Changing an Antibody Fv Against SdhE, One Design at a Time

The target is the FAD assembly factor SdhE from Reinekea: MLELDVILLPFTEKRYRDLSPEDQRDYHALINCEDQDLFNWFMEKAVCPDPSIRRMVNLVLEHARQG
The starting binder is an antibody Fv, a VH and a VL, each numbered straight along its own chain: VH: QVQLQQSGAELVKPGASVKLSCKASGYDFEEGNHQWVKQRPGQGLEWIGEISQLLRVINYNQKFKGKATLTVDTSSSTAYMQLSSLTSEDSAVYYCANLLEGVVYWGQGTTLTVSS VL: DVVMTQTPLSLPVSLGDQASISCRSSQSLLDSKGDTALHWYLQKPGQSPKLLIYKVSNRFSGVPDRFSGSGSGTDFTLKISRVEAEDLGVYFCSQIGYTPDTFGGGTKLEIK

A model of the two together, with the target as the first chain:
Amino acid sequence: MLELDVILLPFTEKRYRDLSPEDQRDYHALINCEDQDLFNWFMEKAVCPDPSIRRMVNLVLEHARQG
Amino acid sequence: QVQLQQSGAELVKPGASVKLSCKASGYDFEEGNHQWVKQRPGQGLEWIGEISQLLRVINYNQKFKGKATLTVDTSSSTAYMQLSSLTSEDSAVYYCANLLEGVVYWGQGTTLTVSS
Amino acid sequence: DVVMTQTPLSLPVSLGDQASISCRSSQSLLDSKGDTALHWYLQKPGQSPKLLIYKVSNRFSGVPDRFSGSGSGTDFTLKISRVEAEDLGVYFCSQIGYTPDTFGGGTKLEIK
């Protein structure tokens, strides 16, 4: 989904290697979610109930706000 | 806390364009999903579209493609909607809204009257 | 598009009565994580919609506990246990989980 690439690719390229192994595992869980769920979470339409995935959503959003 | 202040009522002629504004406060403007909704008298609510700065997304309801253009100005924390080629069918109250964590926050509405 | 159907269109009540409003969606609103972006609003004349209930059953800040929401999948209900004069107006449901966002047609709560 092209819209998801706008926010996920910069995070993957610039932040992923600096994440802890636990955070890298949680990031993989995030990107394996359904595209519609990812879209709704990033678009503020919903909040993921899983705390570990919600934390990763927030890290990606925080990185996007840098630019 | 979260507040959306919309521009004042507009009276315009058919064929003109108008740009409605929605000034946000109480949250980080860049993280918002800013939306617009139309309500004609005696009719329900119609979703016009949404704009997200972080995802660089602008989605329109198919009914409003070519009618509405959504933009944002981050420096003034203001969302805009331009309506073009106005007709009497565009006379309505227009609401802006913002989504944060699944919760919708509404502006007070702007009345647009298109009259010859 | 997800079609939202509200019943009844008009609901005349006496003050102190219980009121119940139904909202049905043309497809399940349940997402893959078990959440549902179904919201209820009250709109009084000359005002913007005001959020009452979000995500089916959660009361928004400042909303009295006489308001409750329930339902799942495609069938949702808003209940008012004891109607007060300030509750009069038009109620509508909405879904925001599936683009485009869509709204129910509204239910006018009025004194009989």
Every structure here is a computed model, and every outcome is a predicted ranking, not a measured affinity.

1. What happens if VH Glu50 to Tyr and VH Ser52 to Ala, both in CDR-H2, are made together? Predicted affinity falls a long way, and the starting design remains the working design. Before the changes, Glu50 lies against the target's Met43 and forms a salt bridge with its Lys45, while Ser52 also touches Met43. The new model gives no dependable placement, so its contacts can't be read. One likely factor is that Tyr carries no charge to pair with Lys45.

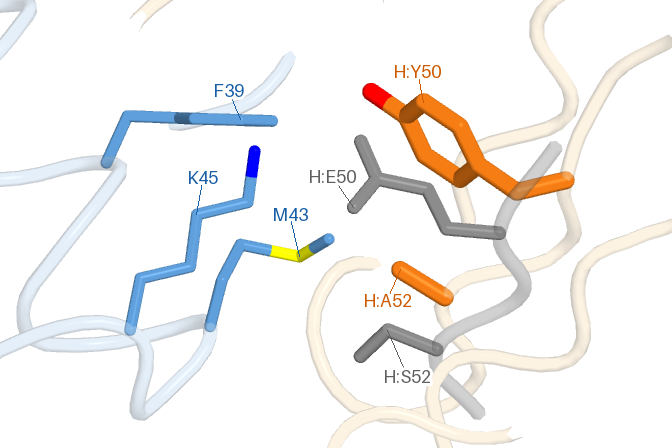
VH Glu50 to Tyr and VH Ser52 to Ala, with the old side chains in gray, the new ones in orange and target residues Phe39, Met43 and Lys45 in blue. Only one of the repeated predictions is pictured each time, with dashes for its possible hydrogen bonds; some don't hold up in repeat predictions, and the text doesn't count them.

2. Now take the light chain: how does the design respond to VL Lys33 to Phe in CDR-L1 with VL Ile96 to Leu in CDR-L3? Computed binding goes up, and both changes are carried forward. Lys33 touches the target's Trp41 and Pro49. Phe33 keeps those two and adds Cys33, Cys48, Asp50 and Ile53, whereas Leu96 rests on Lys45 just as Ile96 did. An aromatic ring probably suits this largely nonpolar patch better than a charged chain, though the two changes were not tested apart.

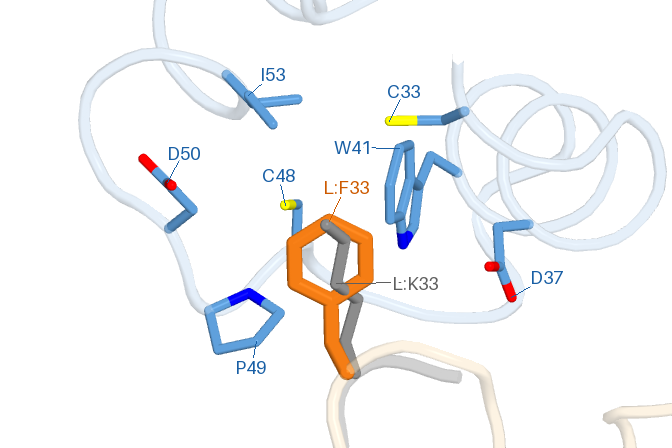
VL Lys33 to Phe, with target residues Cys33, Asp37, Trp41, Cys48, Pro49, Asp50 and Ile53.

3. Would the working design gain or lose from VH Leu54 to Tyr in CDR-H2 and VL Asp101 to Gly in CDR-L3? It ranks much lower, so neither change is kept. Leu54 sits against the target's Ala64 and Arg65, and Asp101 holds a salt bridge with Lys45. With the changes, the model no longer places the binder reliably. Gly has no side chain to pair with Lys45, which may be part of the cost; how much Tyr54 adds is unclear.

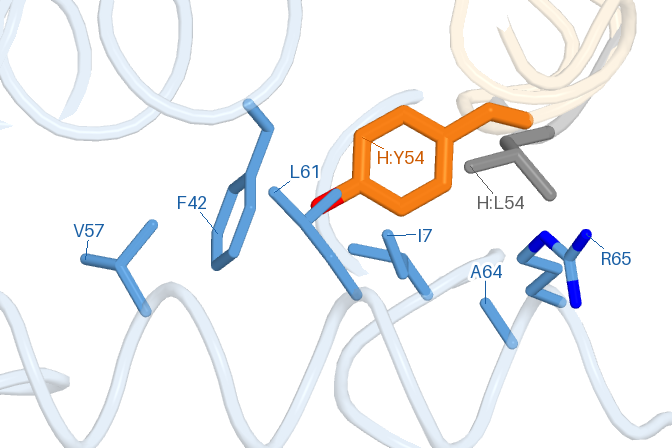
VH Leu54 to Tyr, the variant laid onto the earlier design's pose, with target residues Ile7, Phe42, Val57, Leu61, Ala64 and Arg65.

4. What do VL Ser32 to Ile in CDR-L1 and VL Leu96 to Gly in CDR-L3 do? Predicted affinity drops sharply, and the working design stands. Ser32 hydrogen-bonds to the target's Asp37, but Ile32 has only slight contact with Glu34 and Asp37. At position 96, the packing of Leu against Lys45 shrinks to a graze. Ile can't hydrogen-bond through its side chain and Gly has none to pack, so both losses plausibly contribute.

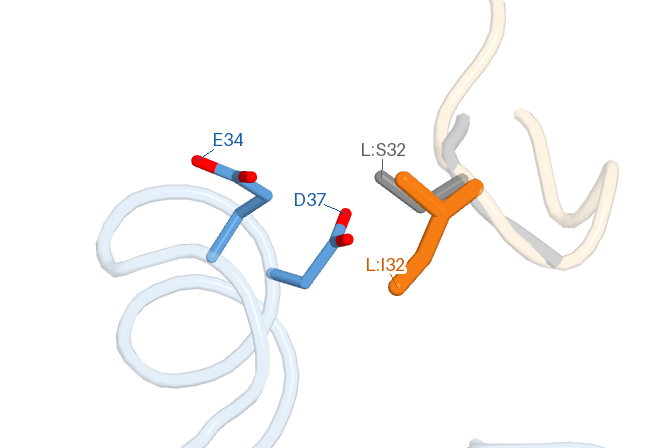
VL Ser32 to Ile, with target residues Glu34 and Asp37.

5. Suppose VH Leu55 to Pro in CDR-H2 is paired with VL Ser32 to Asn in CDR-L1. Which way does the ranking move? The design ranks lower and is set aside. Asn32 keeps the hydrogen bond to the target's Asp37 and adds one to Glu34. Pro55, however, keeps Ile7 and Phe42 but loses Met43, and the neighboring VH Arg56 lets go of Val6. The lost nonpolar contact in CDR-H2 may outweigh the polar gain, though the pair can't settle it.

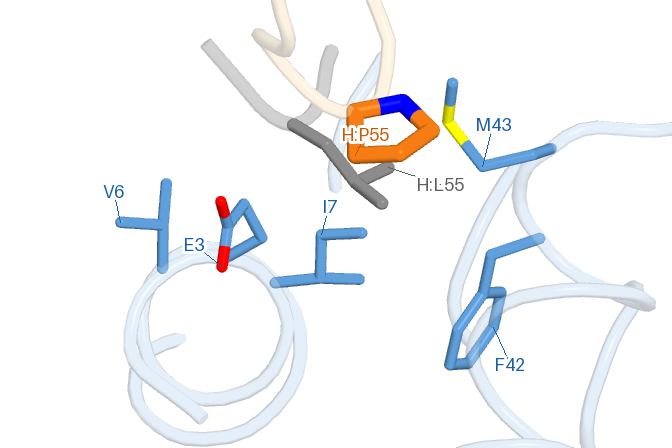
VH Leu55 to Pro, with target residues Glu3, Val6, Ile7, Phe42 and Met43.

6. How about VH Glu30 to Tyr in CDR-H1 with VL Ser32 to Lys in CDR-L1? Computed binding goes down, leaving the working design unchanged. Tyr30 rests on the target's Arg65, which Glu30 only grazes. Lys32 gives up the hydrogen bond to Asp37 and is left with weak contact to Glu34 and Asp37. A positive charge near two acids looks sensible on paper, yet the model shows no salt bridge; the missing hydrogen bond is the likelier cost.

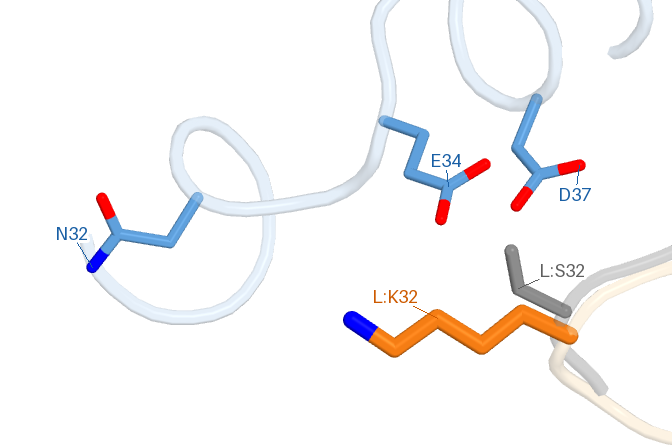
VL Ser32 to Lys, with target residues Asn32, Glu34 and Asp37.

7. Does anything shift with VH Asp28 to Gln in CDR-H1 and VL Ala37 to Pro in CDR-L1? Hardly: predicted affinity stays about level, and the working design is retained. In this model Asp28 only just reaches the target's Arg65, and Gln28 makes no lasting contact. Ala37 and Pro37 both sit at the edge of Lys45. With so little contact at stake, a flat result is unsurprising.

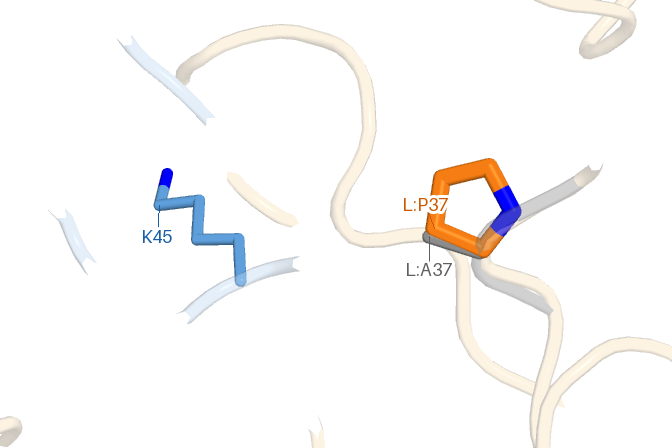
VL Ala37 to Pro, with target residue Lys45.

8. What follows from VH Leu100 to Lys in CDR-H3 and VL Thr99 to Arg in CDR-L3? The design ranks lower, and neither change goes forward. Leu100 has marginal contact with the target's Glu44; Lys100 instead ends up near Arg65, a like charge. Thr99 hydrogen-bonds to Lys45, a bond that Arg99 gives up to lie against Phe39. Adding two positive charges close to a target surface that already presents Lys45 and Arg65 probably works against the pair.

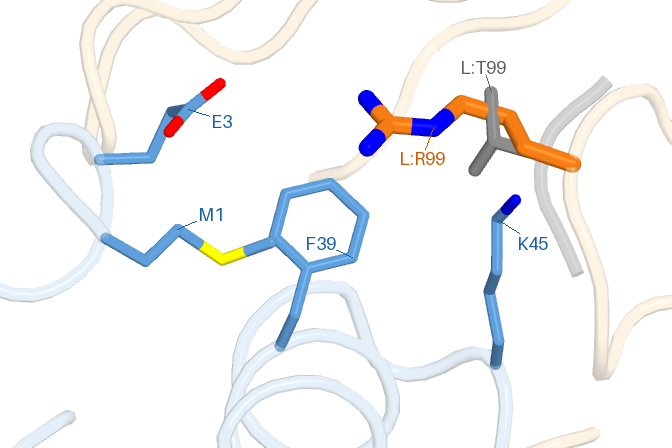
VL Thr99 to Arg, with target residues Met1, Glu3, Phe39 and Lys45.

9. Can the working design absorb VH Gln35 to Leu in CDR-H1 and VL Asp101 to Thr in CDR-L3? Predicted affinity falls, so it continues without them. Gln35 had only a light touch on the target's Lys45, and Leu35 has no lasting contact. Asp101 made a salt bridge with that same Lys45, and Thr101 makes nothing steady in its place. Losing the negative charge at 101 is the more visible change, and a reasonable suspect.

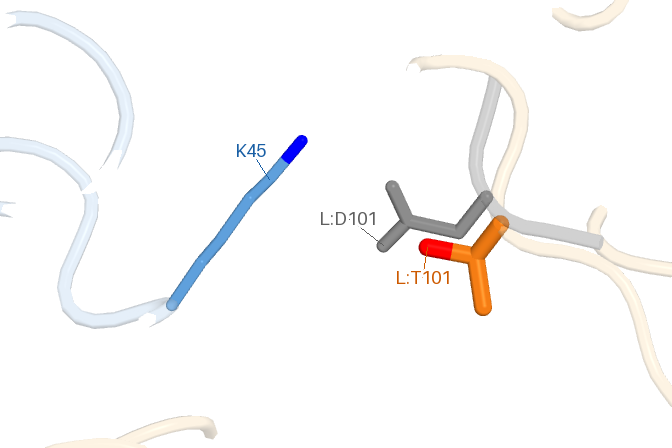
VL Asp101 to Thr, with target residue Lys45.

10. Consider a shorter acid and a smaller polar residue: VH Glu50 to Asp in CDR-H2, VL Phe33 to Asn in CDR-L1. Where does that leave the ranking? Far lower, and the working design holds. Glu50 pairs with the target's Lys45 and covers Met43, while Phe33 spans Cys33, Trp41, Cys48, Pro49, Asp50 and Ile53. No trustworthy placement emerges for the variant. Asn is a poor stand-in for an aromatic ring on a mostly nonpolar patch, and Asp, though still negative, is shorter than Glu; either could matter.

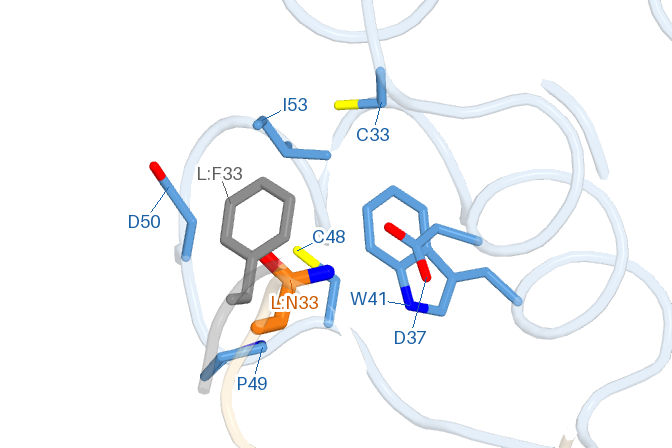
VL Phe33 to Asn, with target residues Cys33, Asp37, Trp41, Cys48, Pro49, Asp50 and Ile53.

11. Two heavy-chain acids change next: what do VH Glu31 to Phe in CDR-H1 and VH Glu101 to Gln in CDR-H3 bring? Computed binding rises by a large margin, and both changes join the working design. Phe31 keeps contact with the target's Arg65 and adds Leu61. Gln101 retains its backbone hydrogen bond to Glu44 and gains a side-chain one, though contact with Val47 goes. Nearby, VH Glu30 now forms a salt bridge with Arg65, and the backbone of VH Gly32 bonds to Glu44. Removing negative charge near Glu44 likely helps, but the pair leaves the credit shared.

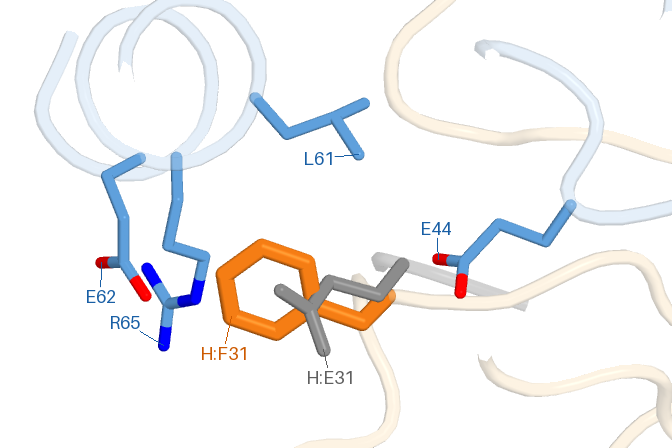
VH Glu31 to Phe, with target residues Glu44, Leu61, Glu62 and Arg65.

12. What is the effect of VL Ala37 to Asn in CDR-L1 and VL Gly97 to Gln in CDR-L3? The design ranks higher, and both are carried forward. Asn37 hydrogen-bonds to the backbone of the target's Lys45, where Ala37 made only slight contact. Position 97 bonds through its own backbone to Gln36 and Asn40 both before and after, so the listed contacts show no gain from Gln. The new bond at 37 is the visible improvement, but Gln97 can't be ruled out as a contributor.

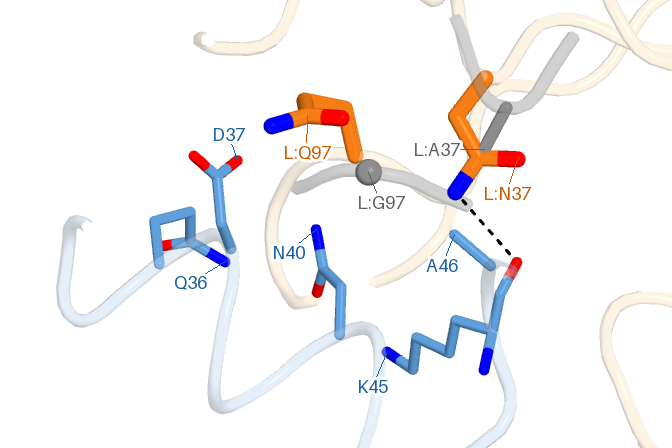
VL Gly97 to Gln and VL Ala37 to Asn, with target residues Gln36, Asp37, Asn40, Lys45 and Ala46.

13. With those in place, how do VH Leu100 to Asn in CDR-H3 and VL Leu96 to Tyr in CDR-L3 fare? Predicted affinity goes down, and the working design is kept. Residue 100 skims the target's Glu44 either way. Tyr96 has looser contact with Lys45 than Leu96 had. Elsewhere, VH Gly32 and VH Gln101 each lose a hydrogen bond to Glu44, and VH Leu54 loses Leu61. Those lost bonds probably count, though which change disturbs them is unknown.

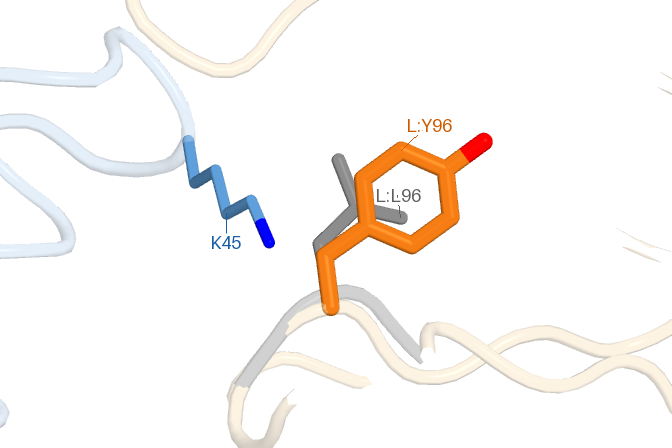
VL Leu96 to Tyr, with target residue Lys45.

14. Is there room for VH Leu54 to Val in CDR-H2 and VL Asp35 to His in CDR-L1? The design ranks lower, so the answer is to leave both positions alone. Val54 still meets the target's Ala64 and Arg65 but no longer Leu61, as might be expected of a smaller side chain. His35 stays on Pro49 as Asp35 did, yet nearby VL Phe33 loses Cys48 and Ile53. Less nonpolar contact on both chains fits the decline.

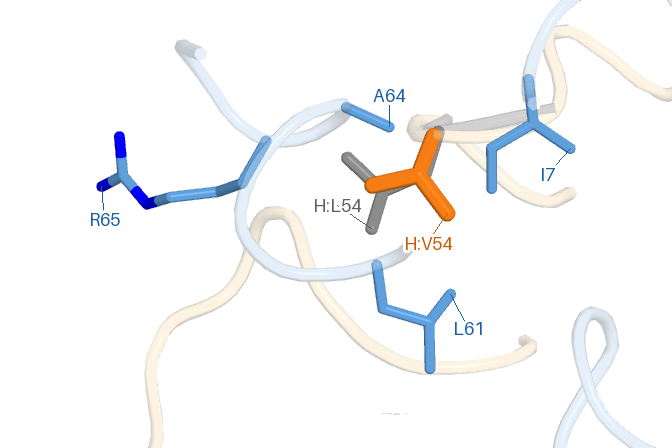
VH Leu54 to Val, with target residues Ile7, Leu61, Ala64 and Arg65.

15. What if CDR-H2 takes two positive charges at once, VH Leu54 to Arg and VH Leu55 to Arg? Predicted affinity plunges, and neither is adopted. Arg55 does find a salt bridge with the target's Glu44 and a hydrogen bond to the backbone of Phe42. But Arg54 leaves Leu61, Ala64 and Arg65 for Gly67, and VH Glu30 loses its salt bridge with Arg65. New polar contacts apparently don't repay burying charge where leucines had met a largely nonpolar surface.

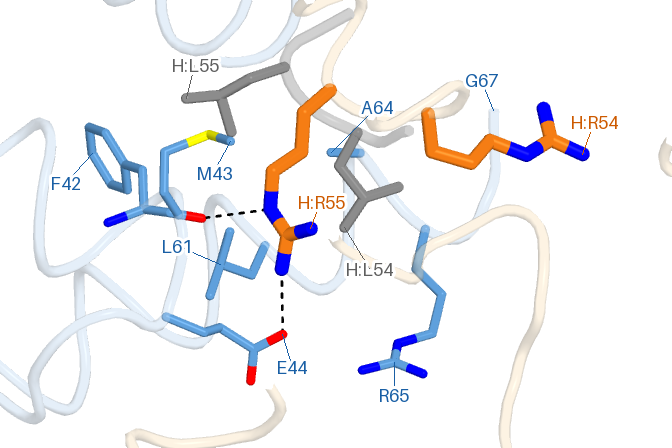
VH Leu55 to Arg and VH Leu54 to Arg, with target residues Phe42, Met43, Glu44, Leu61, Ala64, Arg65 and Gly67.

16. Tyr returns at one CDR-L3 position and leaves another: VL Leu96 to Tyr with VL Tyr98 to Gly. Does the exchange pay? No, computed binding goes down and the working design stays put. Tyr96 still rests on the target's Lys45, as Leu96 does. Tyr98 covers Gln36, while Gly98 has no steady contact, and the bond from VL Asn37 to the backbone of Lys45 disappears. The missing side chain at 98 is a plausible cause.

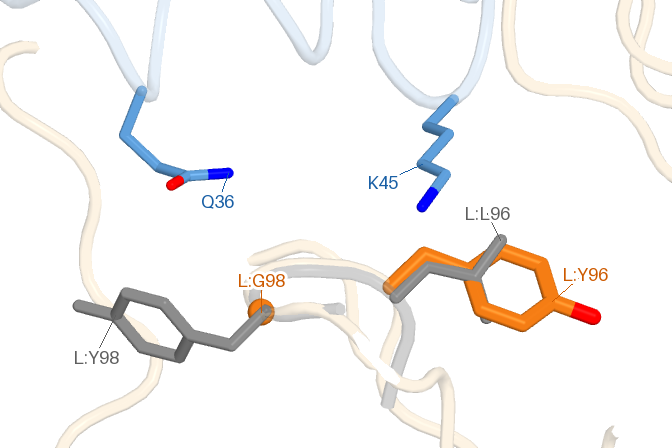
VL Leu96 to Tyr and VL Tyr98 to Gly, with target residues Gln36 and Lys45.

17. How does the design take VH Gly32 to Asp in CDR-H1 and VL Tyr98 to Phe in CDR-L3? It ranks lower, and both are dropped. The backbone of Gly32 hydrogen-bonds to the target's Glu44; Asp32 instead sets a like charge beside it. VH Asp28 also loses its salt bridge with Arg65. Phe98 lies on Gln36 just as Tyr98 does. Repulsion between the two acids probably explains part of the fall.

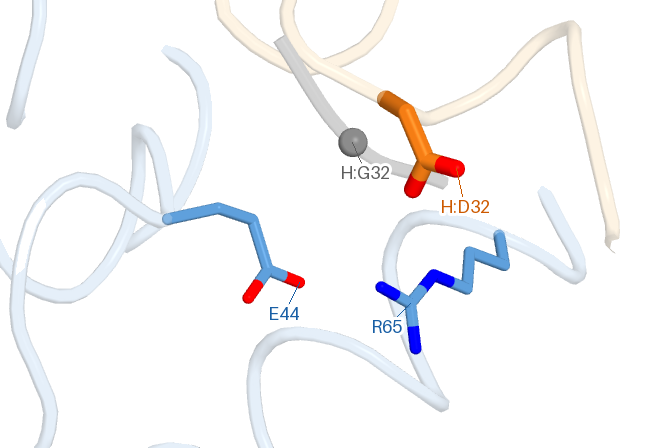
VH Gly32 to Asp, with target residues Glu44 and Arg65.

18. Last, what do two tyrosines do, VH Leu100 to Tyr in CDR-H3 and VL Asp35 to Tyr in CDR-L1? Predicted affinity falls, and the working design is unchanged. At the changed positions little differs: residue 100 still skims the target's Glu44, and residue 35 still sits on Pro49. The losses lie elsewhere, in the hydrogen bonds from VH Gly32 and VH Gln101 to Glu44 and the salt bridge from VH Glu30 to Arg65. The contacts don't say which tyrosine is responsible.

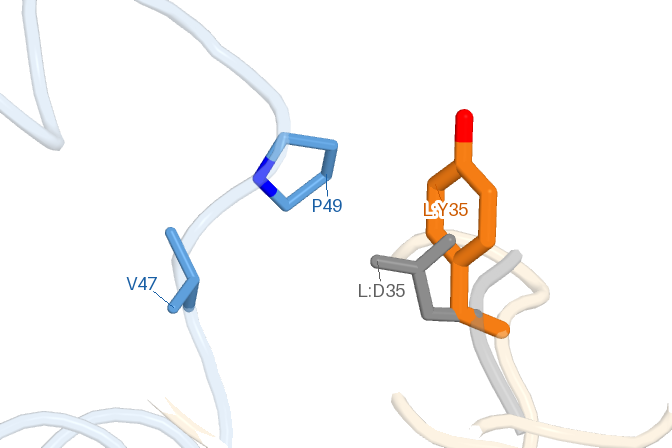
VL Asp35 to Tyr, with target residues Val47 and Pro49.

The best-ranked design is therefore the one from the twelfth question, predicted to bind far better than the start. It carries VH Glu31 to Phe and Glu101 to Gln, and VL Lys33 to Phe, Ala37 to Asn, Ile96 to Leu and Gly97 to Gln: VH: QVQLQQSGAELVKPGASVKLSCKASGYDFEFGNHQWVKQRPGQGLEWIGEISQLLRVINYNQKFKGKATLTVDTSSSTAYMQLSSLTSEDSAVYYCANLLQGVVYWGQGTTLTVSS VL: DVVMTQTPLSLPVSLGDQASISCRSSQSLLDSFGDTNLHWYLQKPGQSPKLLIYKVSNRFSGVPDRFSGSGSGTDFTLKISRVEAEDLGVYFCSQLQYTPDTFGGGTKLEIK

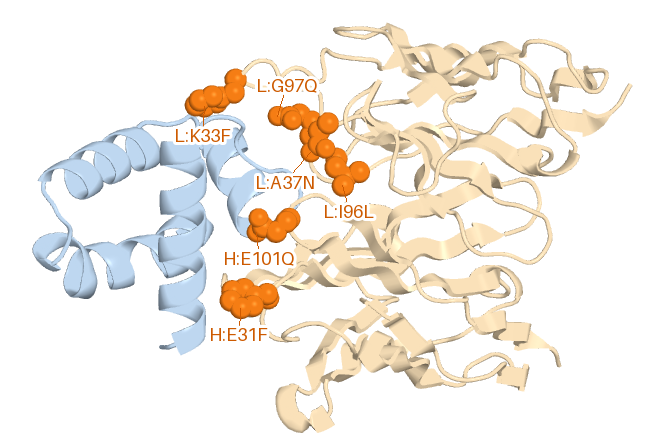
The whole final complex, with the target in pale blue, the binder in pale orange and the side chains that differ from the start as orange spheres.

What does this target want from a binder? The predictions favor nonpolar side chains where the surface is mostly nonpolar: Phe at VL 33 over Cys33, Trp41, Cys48, Pro49 and Ile53, and Leu at VH 54 and 55 over Ile7, Phe42, Met43, Leu61 and Ala64. They favor acids facing Lys45, with Glu at VH 50 and Asp at VL 101; even Asp at VH 50 came with a steep fall. Around Arg65, Phe at VH 31 sits well beside the acids at VH 28 and 30, though losing the acid at 28 cost nothing visible in an earlier design. Near Glu44, they favor neutral partners: Gly at VH 32 and Gln at VH 101. Ser at VL 32 suits Asp37, since Ile, Asn and Lys there all came with lower rankings.

What is best avoided is added positive charge near Lys45 and Arg65, an acid beside Glu44, and small or charged replacements for the CDR-H2 leucines. Because changes came in pairs, each lesson is a likely reading, not an isolated effect.